# A nanobody against a HicB-like antitoxin

A glutamate on a helix of the target, a HicB-like antitoxin domain-containing protein, sits ringed by nanobody side chains, with a phenylalanine next door. Every structure and binding outcome here is a prediction, untested by experiment.

Target: MSTFTAVLHKEDDTYVAECPEVGTVSQGKTIEEAVSNLKEATELYLEEFPLTKKKRAILTTFEVSSVATS

Starting nanobody: QVQLVESGGGVVQAGGSLRLSCAASGSTFTIFAYAWYRQAPGNVRRLVAAIAVDDGETNYEDSVRGRFTISRDNAENTVSLQMNSLKPEDTAIYYCNVKFFNPRSGLYGKSWGQGTQVTVSS

Numbering runs sequentially along each chain, without an antibody scheme. That glutamate is Glu48, which receives a hydrogen bond from the nanobody's framework Tyr37 and a salt bridge from its Lys99. CDR2 covers the neighbouring Phe49, while CDR3 follows the target helix past Leu44 toward Asn37. Each candidate mutates the running best and is compared with it.

## Around the target's Glu48, Phe49 and Leu44

Candidate 1 combines A50W and P103N, and computed binding drops sharply. No reliable pose emerges. The nanobody's Ala50, in CDR2, had fitted against the target's Glu48 and Phe49, whereas Pro103 only grazed the target's Gln27. Tryptophan may be too large here, though losing proline could also loosen CDR3.

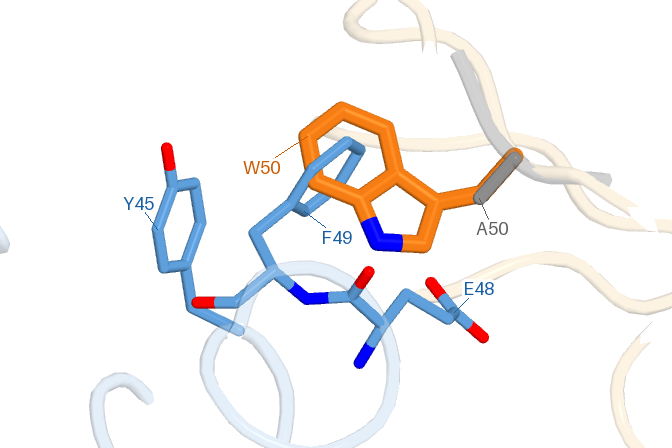
A50W laid onto the earlier pose near the target's Tyr45, Glu48 and Phe49, with the old side chain gray, the new one orange and target residues blue. In every panel, a dashed line is a polar contact in that particular model; the text counts only contacts that most of the models share.

Candidate 2 makes G109S in CDR3, and computed binding goes up. Serine, like glycine, only brushes the target's Leu44, so the contacts do not explain the gain; it may restrain the backbone. This becomes the running best.

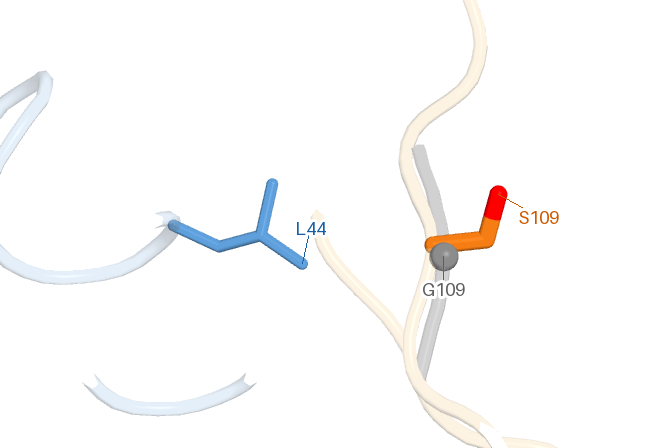
G109S beside the target's Leu44.

With A33I, E57R and S105T, candidate 3 raises computed binding again, and all three are carried forward. In CDR1, Ala33 scarcely reached the target, but isoleucine rests against its Tyr45, Glu48 and Phe49. Arg57 keeps the glutamate's hydrogen bond to the target's Tyr45 and contact with Phe49, with a charge that may better suit this acidic surface. Thr105 gives up a faint contact. The nanobody's Phe32 slips off Tyr45, and its Lys99 lies less snugly on Glu48. Better filling at position 33 is plausible, but no mutation is isolated.

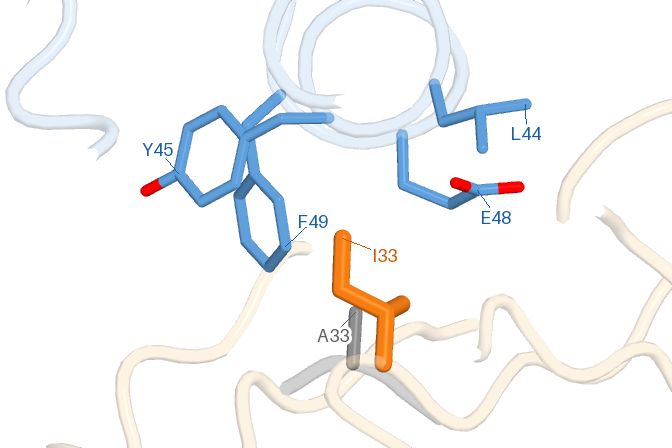
A33I among the target's Leu44, Tyr45, Glu48 and Phe49.

L107S, in candidate 4, leaves computed binding about level and is not kept. This CDR3 leucine had no stable contact. Serine skims the target's Glu40 and the nanobody's Tyr108 gains a backbone hydrogen bond there, to no evident benefit.

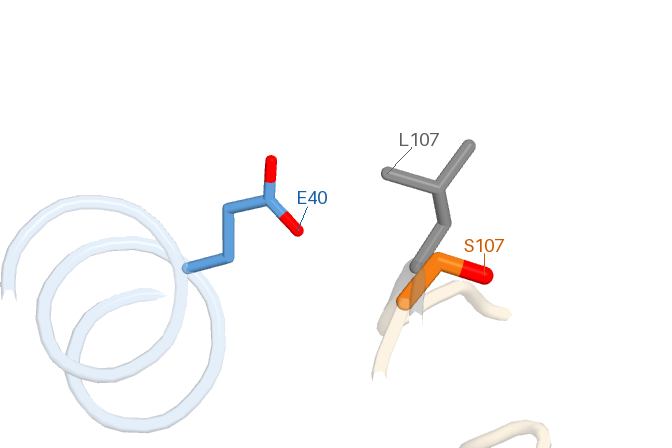
L107S near the target's Glu40.

## CDR1 and the lysines along the helix

Candidate 5 carries F32L, N97T and K99D, and computed binding goes down. Leu32 loses the phenylalanine's contact with the target's Leu44, while position 97 stays marginal. Lys99 had formed salt bridges with the target's Glu47 and Glu48; aspartate instead puts negative charge beside Glu48. Repulsion is a likely contributor, and new contacts from the nanobody's Leu107 and Tyr108 do not compensate.

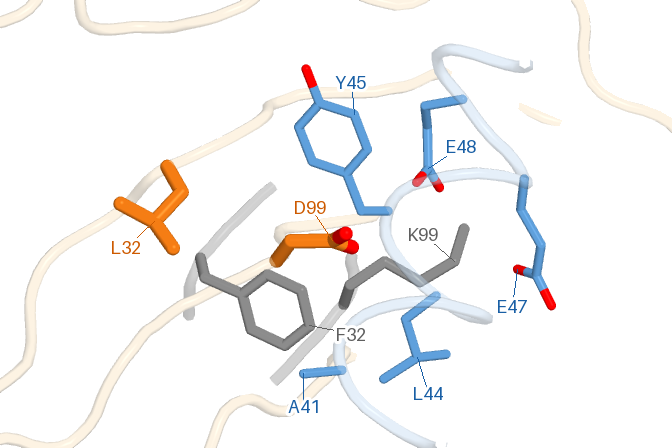
K99D and F32L with the target's Ala41, Leu44, Tyr45, Glu47 and Glu48.

Candidate 6 pairs F32I with I33L, and computed binding falls steeply. The model cannot place the nanobody with confidence. Phe32 had covered the target's Leu44, and Ile33 its Tyr45, Glu48 and Phe49. Both replacements are hydrophobic, so shape probably matters, although either could be responsible.

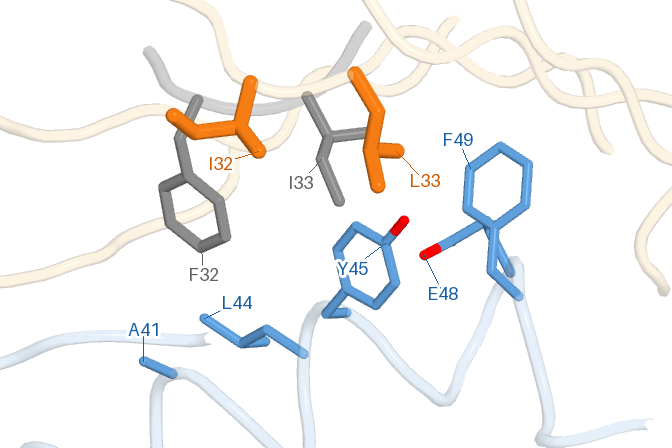
I33L and F32I with the target's Ala41, Leu44, Tyr45, Glu48 and Phe49.

F32W, N59Y and K110R together lower computed binding in candidate 7. Trp32 leaves the target's Leu44 for Thr24, Ala41 and Tyr45. In CDR2, Tyr59 still meets the target's Phe49 but lacks the asparagine's hydrogen bond to the Glu48 backbone. Arg110 preserves the lysine's Leu44 contact and Glu47 salt bridge. The nanobody's Tyr108 also comes off Glu40, so the bulky indole may be shifting the fit.

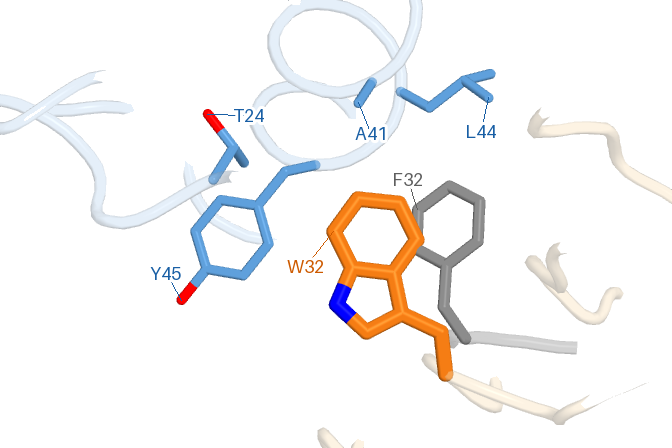
F32W with the target's Thr24, Ala41, Leu44 and Tyr45.

Candidate 8 tries F32Y and K110Y, and computed binding hardly moves. Tyr32 trades the target's Leu44 for Tyr45 and hydrogen-bonds to the Ala41 backbone, while Tyr110 forfeits the Glu47 salt bridge. A gain may offset a loss, or both may be tolerated. Neither is kept.

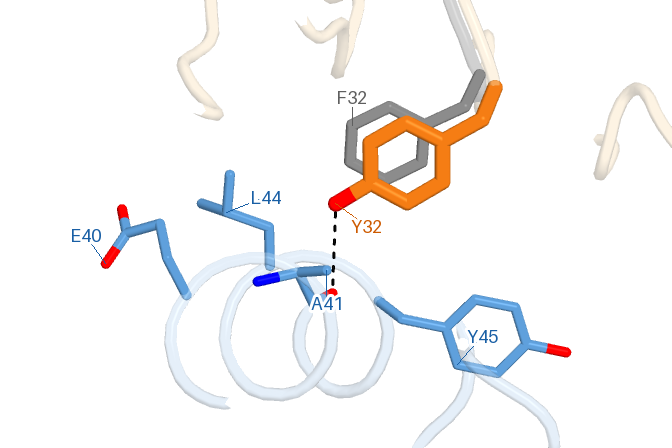
F32Y with the target's Glu40, Ala41, Leu44 and Tyr45.

## CDR2 and the CDR3 loop

For candidate 9, with N59S and Y108Q, computed binding declines. Ser59 stays on the target's Phe49 without the hydrogen bond to Glu48. Tyr108 had spanned the target's Asn37, Glu40 and Ala41, and glutamine retains only the latter two. A flexible chain may cover this helix surface less well than a flat ring.

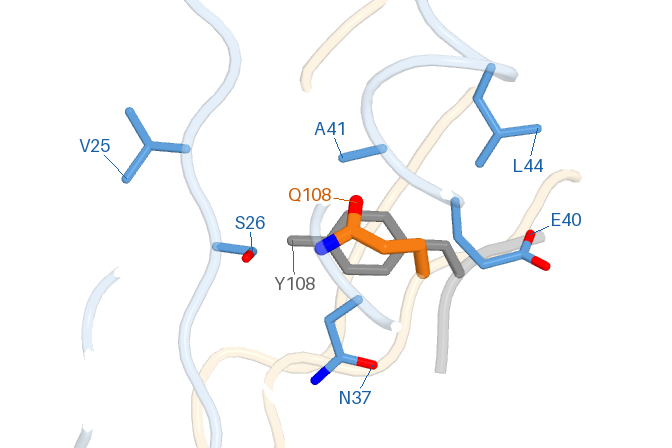
Y108Q with the target's Val25, Ser26, Asn37, Glu40, Ala41 and Leu44.

Candidate 10 joins A50W to S109L, and computed binding plunges. Again there is no dependable pose. Ser109 made only a glancing contact with the target's Leu44. Both candidates containing Trp50 behave this way, suggesting little room against the target's Glu48 and Phe49, though leucine may add harm of its own.

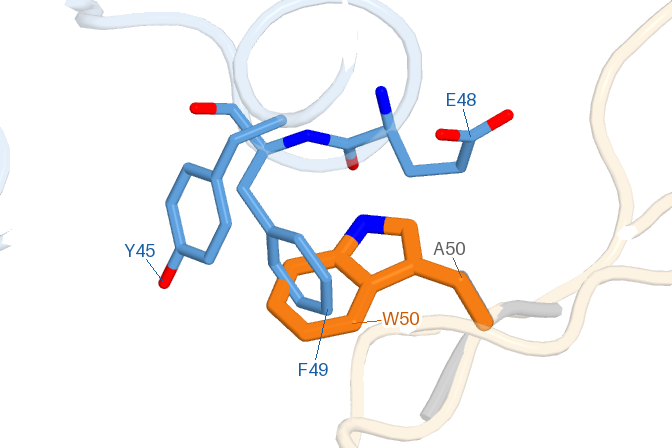
A50W laid onto the earlier pose beside the target's Tyr45, Glu48 and Phe49.

Candidate 11 makes F100Y, with computed binding essentially unchanged. Neither ring holds a steady contact with the target, so the added hydroxyl apparently has nothing there to engage. The running best stands.

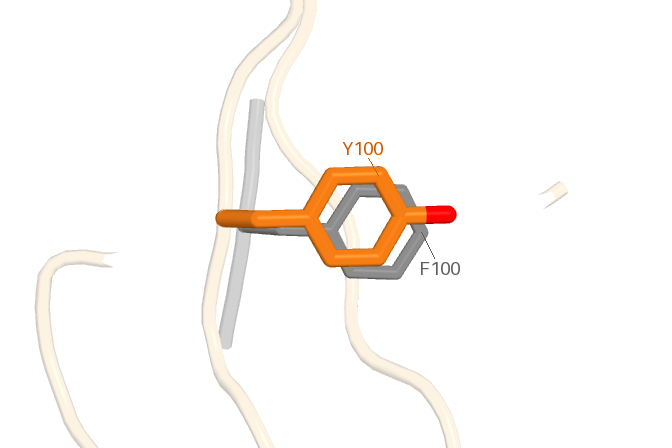
F100Y, with no target residue close enough to draw.

Computed binding goes down in candidate 12, which combines F32L and Y108N. Leu32 again lets go of the target's Leu44, and the short Asn108 reaches only Ala41, abandoning Asn37 and Glu40. Removing two aromatic rings probably leaves the helix less well covered, though their shares cannot be separated.

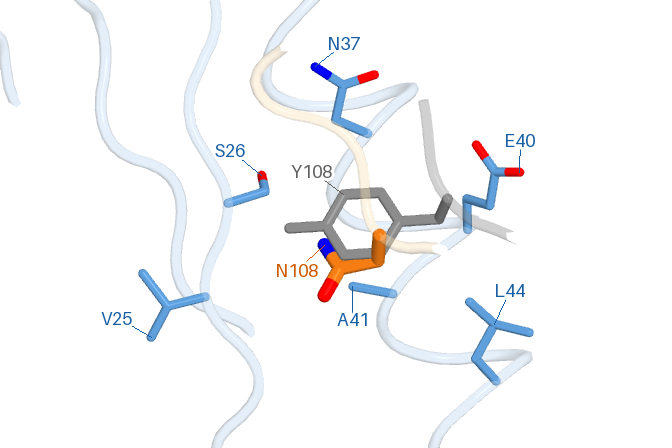
Y108N with the target's Val25, Ser26, Asn37, Glu40, Ala41 and Leu44.

## The pocket around the target's Glu48

Candidate 13 brings I33V, A35I and S109Y, and computed binding drops a long way. Val33 keeps the target's Phe49 but loses Tyr45 and Glu48. Ile35 occupies the alanine's place against Glu48, and Tyr109 finds no lasting contact. Other contacts rearrange: the nanobody's Leu47 leaves Glu48, and its Arg57 loses the hydrogen bond to Tyr45. Crowding at position 35, underfilling at 33, or both could explain this.

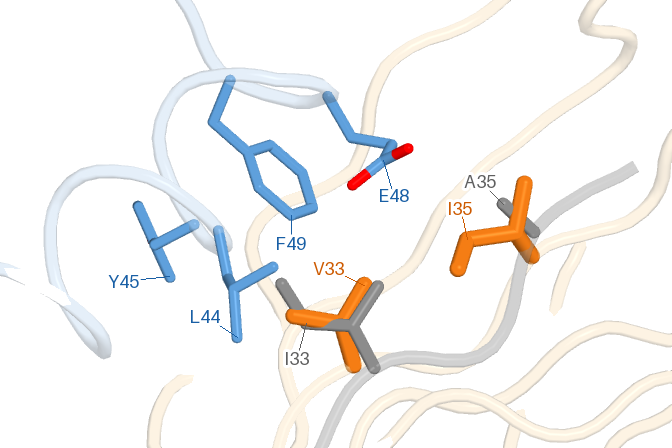
I33V and A35I with the target's Leu44, Tyr45, Glu48 and Phe49.

K99M alone, in candidate 14, sends computed binding far down. Methionine has similar reach and lies against the target's Leu44 and Tyr45, but cannot form salt bridges with Glu47 and Glu48. The nanobody's Lys110 picks up Glu48 without rescuing the design, and its Phe32 leaves Leu44. Together with the aspartate variant, this argues for positive charge at position 99.

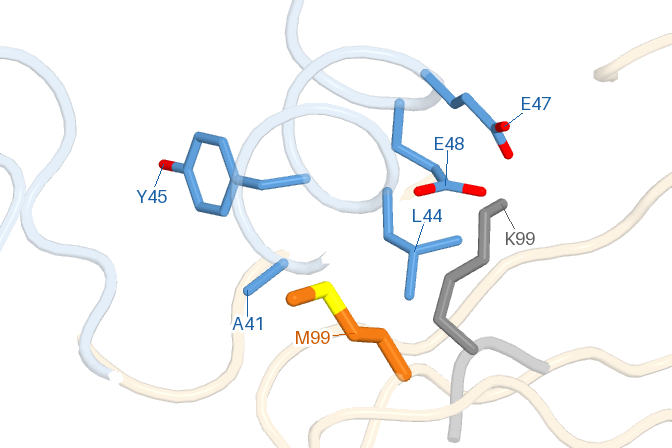
K99M with the target's Ala41, Leu44, Tyr45, Glu47 and Glu48.

Candidate 15 isolates N59Y, and computed binding holds about steady, so it is not adopted. Tyrosine keeps the contact with the target's Phe49 and drops the hydrogen bond to the Glu48 backbone. That bond looks dispensable, which points toward the other mutations in candidates 7 and 9.

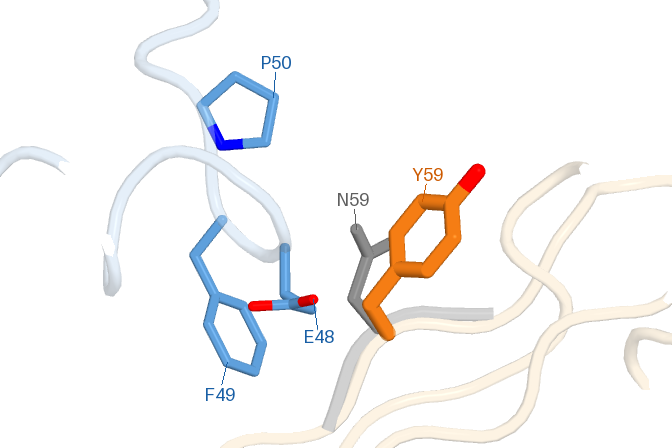
N59Y beside the target's Glu48, Phe49 and Pro50.

## CDR3 at the target's Asn37 and Glu40

With G106L and Y108H, candidate 16 takes computed binding up and becomes the running best. Gly106 only grazed the target's Asn37; leucine makes a backbone hydrogen bond to it and rests against Gln27 on the adjacent strand. His108 keeps the tyrosine's contacts with the target's Asn37, Glu40 and Ala41, and adds backbone and side-chain hydrogen bonding with Glu40. A polar ring seems suited to this spot, but either mutation could supply the gain.

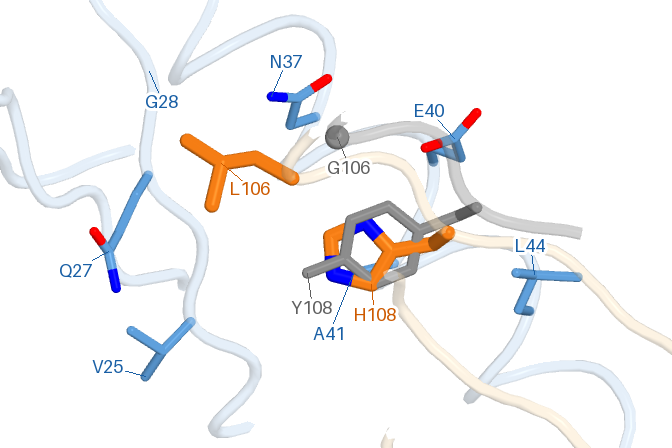
Y108H and G106L with the target's Val25, Gln27, Gly28, Asn37, Glu40, Ala41 and Leu44.

## What the target wants

Candidate 16 is the best overall, carrying A33I, E57R, S105T, G106L, Y108H and G109S. Its modelled interface is confident, and its computed binding is far above the start.

Final nanobody: QVQLVESGGGVVQAGGSLRLSCAASGSTFTIFIYAWYRQAPGNVRRLVAAIAVDDGRTNYEDSVRGRFTISRDNAENTVSLQMNSLKPEDTAIYYCNVKFFNPRTLLHSKSWGQGTQVTVSS

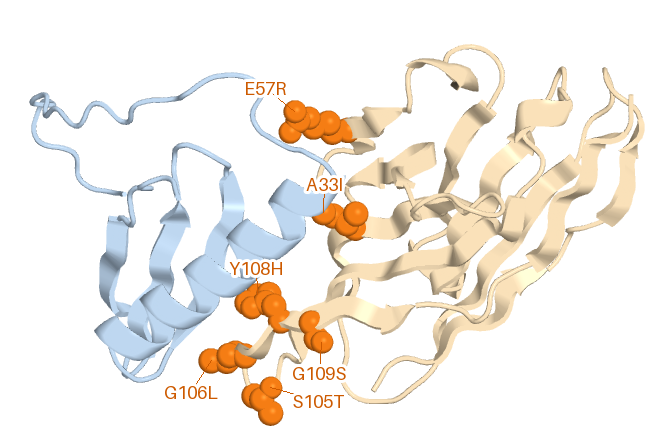
The final complex, with the target pale blue, the nanobody pale orange and side chains that differ from the start as orange spheres.

The predictions favor, most clearly, lysine at nanobody position 99, facing the target's Glu47 and Glu48. Around Glu48 and Phe49 they favor keeping the nanobody's Ala35 and Ala50 small, with Ile33 filling the space toward the target's Tyr45. Its Tyr37 and Arg57 supply hydrogen bonds in the best model. Rings are favored along the helix: phenylalanine or perhaps tyrosine at position 32, and histidine or tyrosine at 108. Serine helps at 109, and leucine at 106 accompanies a gain, while 59, 100 and 107 tolerate the single changes tried.

The predictions disfavor losing the positive charge at 99. On the less direct evidence of combined mutations, they also disfavor bulk at 35, 50 or 109, aliphatic residues or tryptophan at 32, leucine or valine at 33, and amide side chains at 108.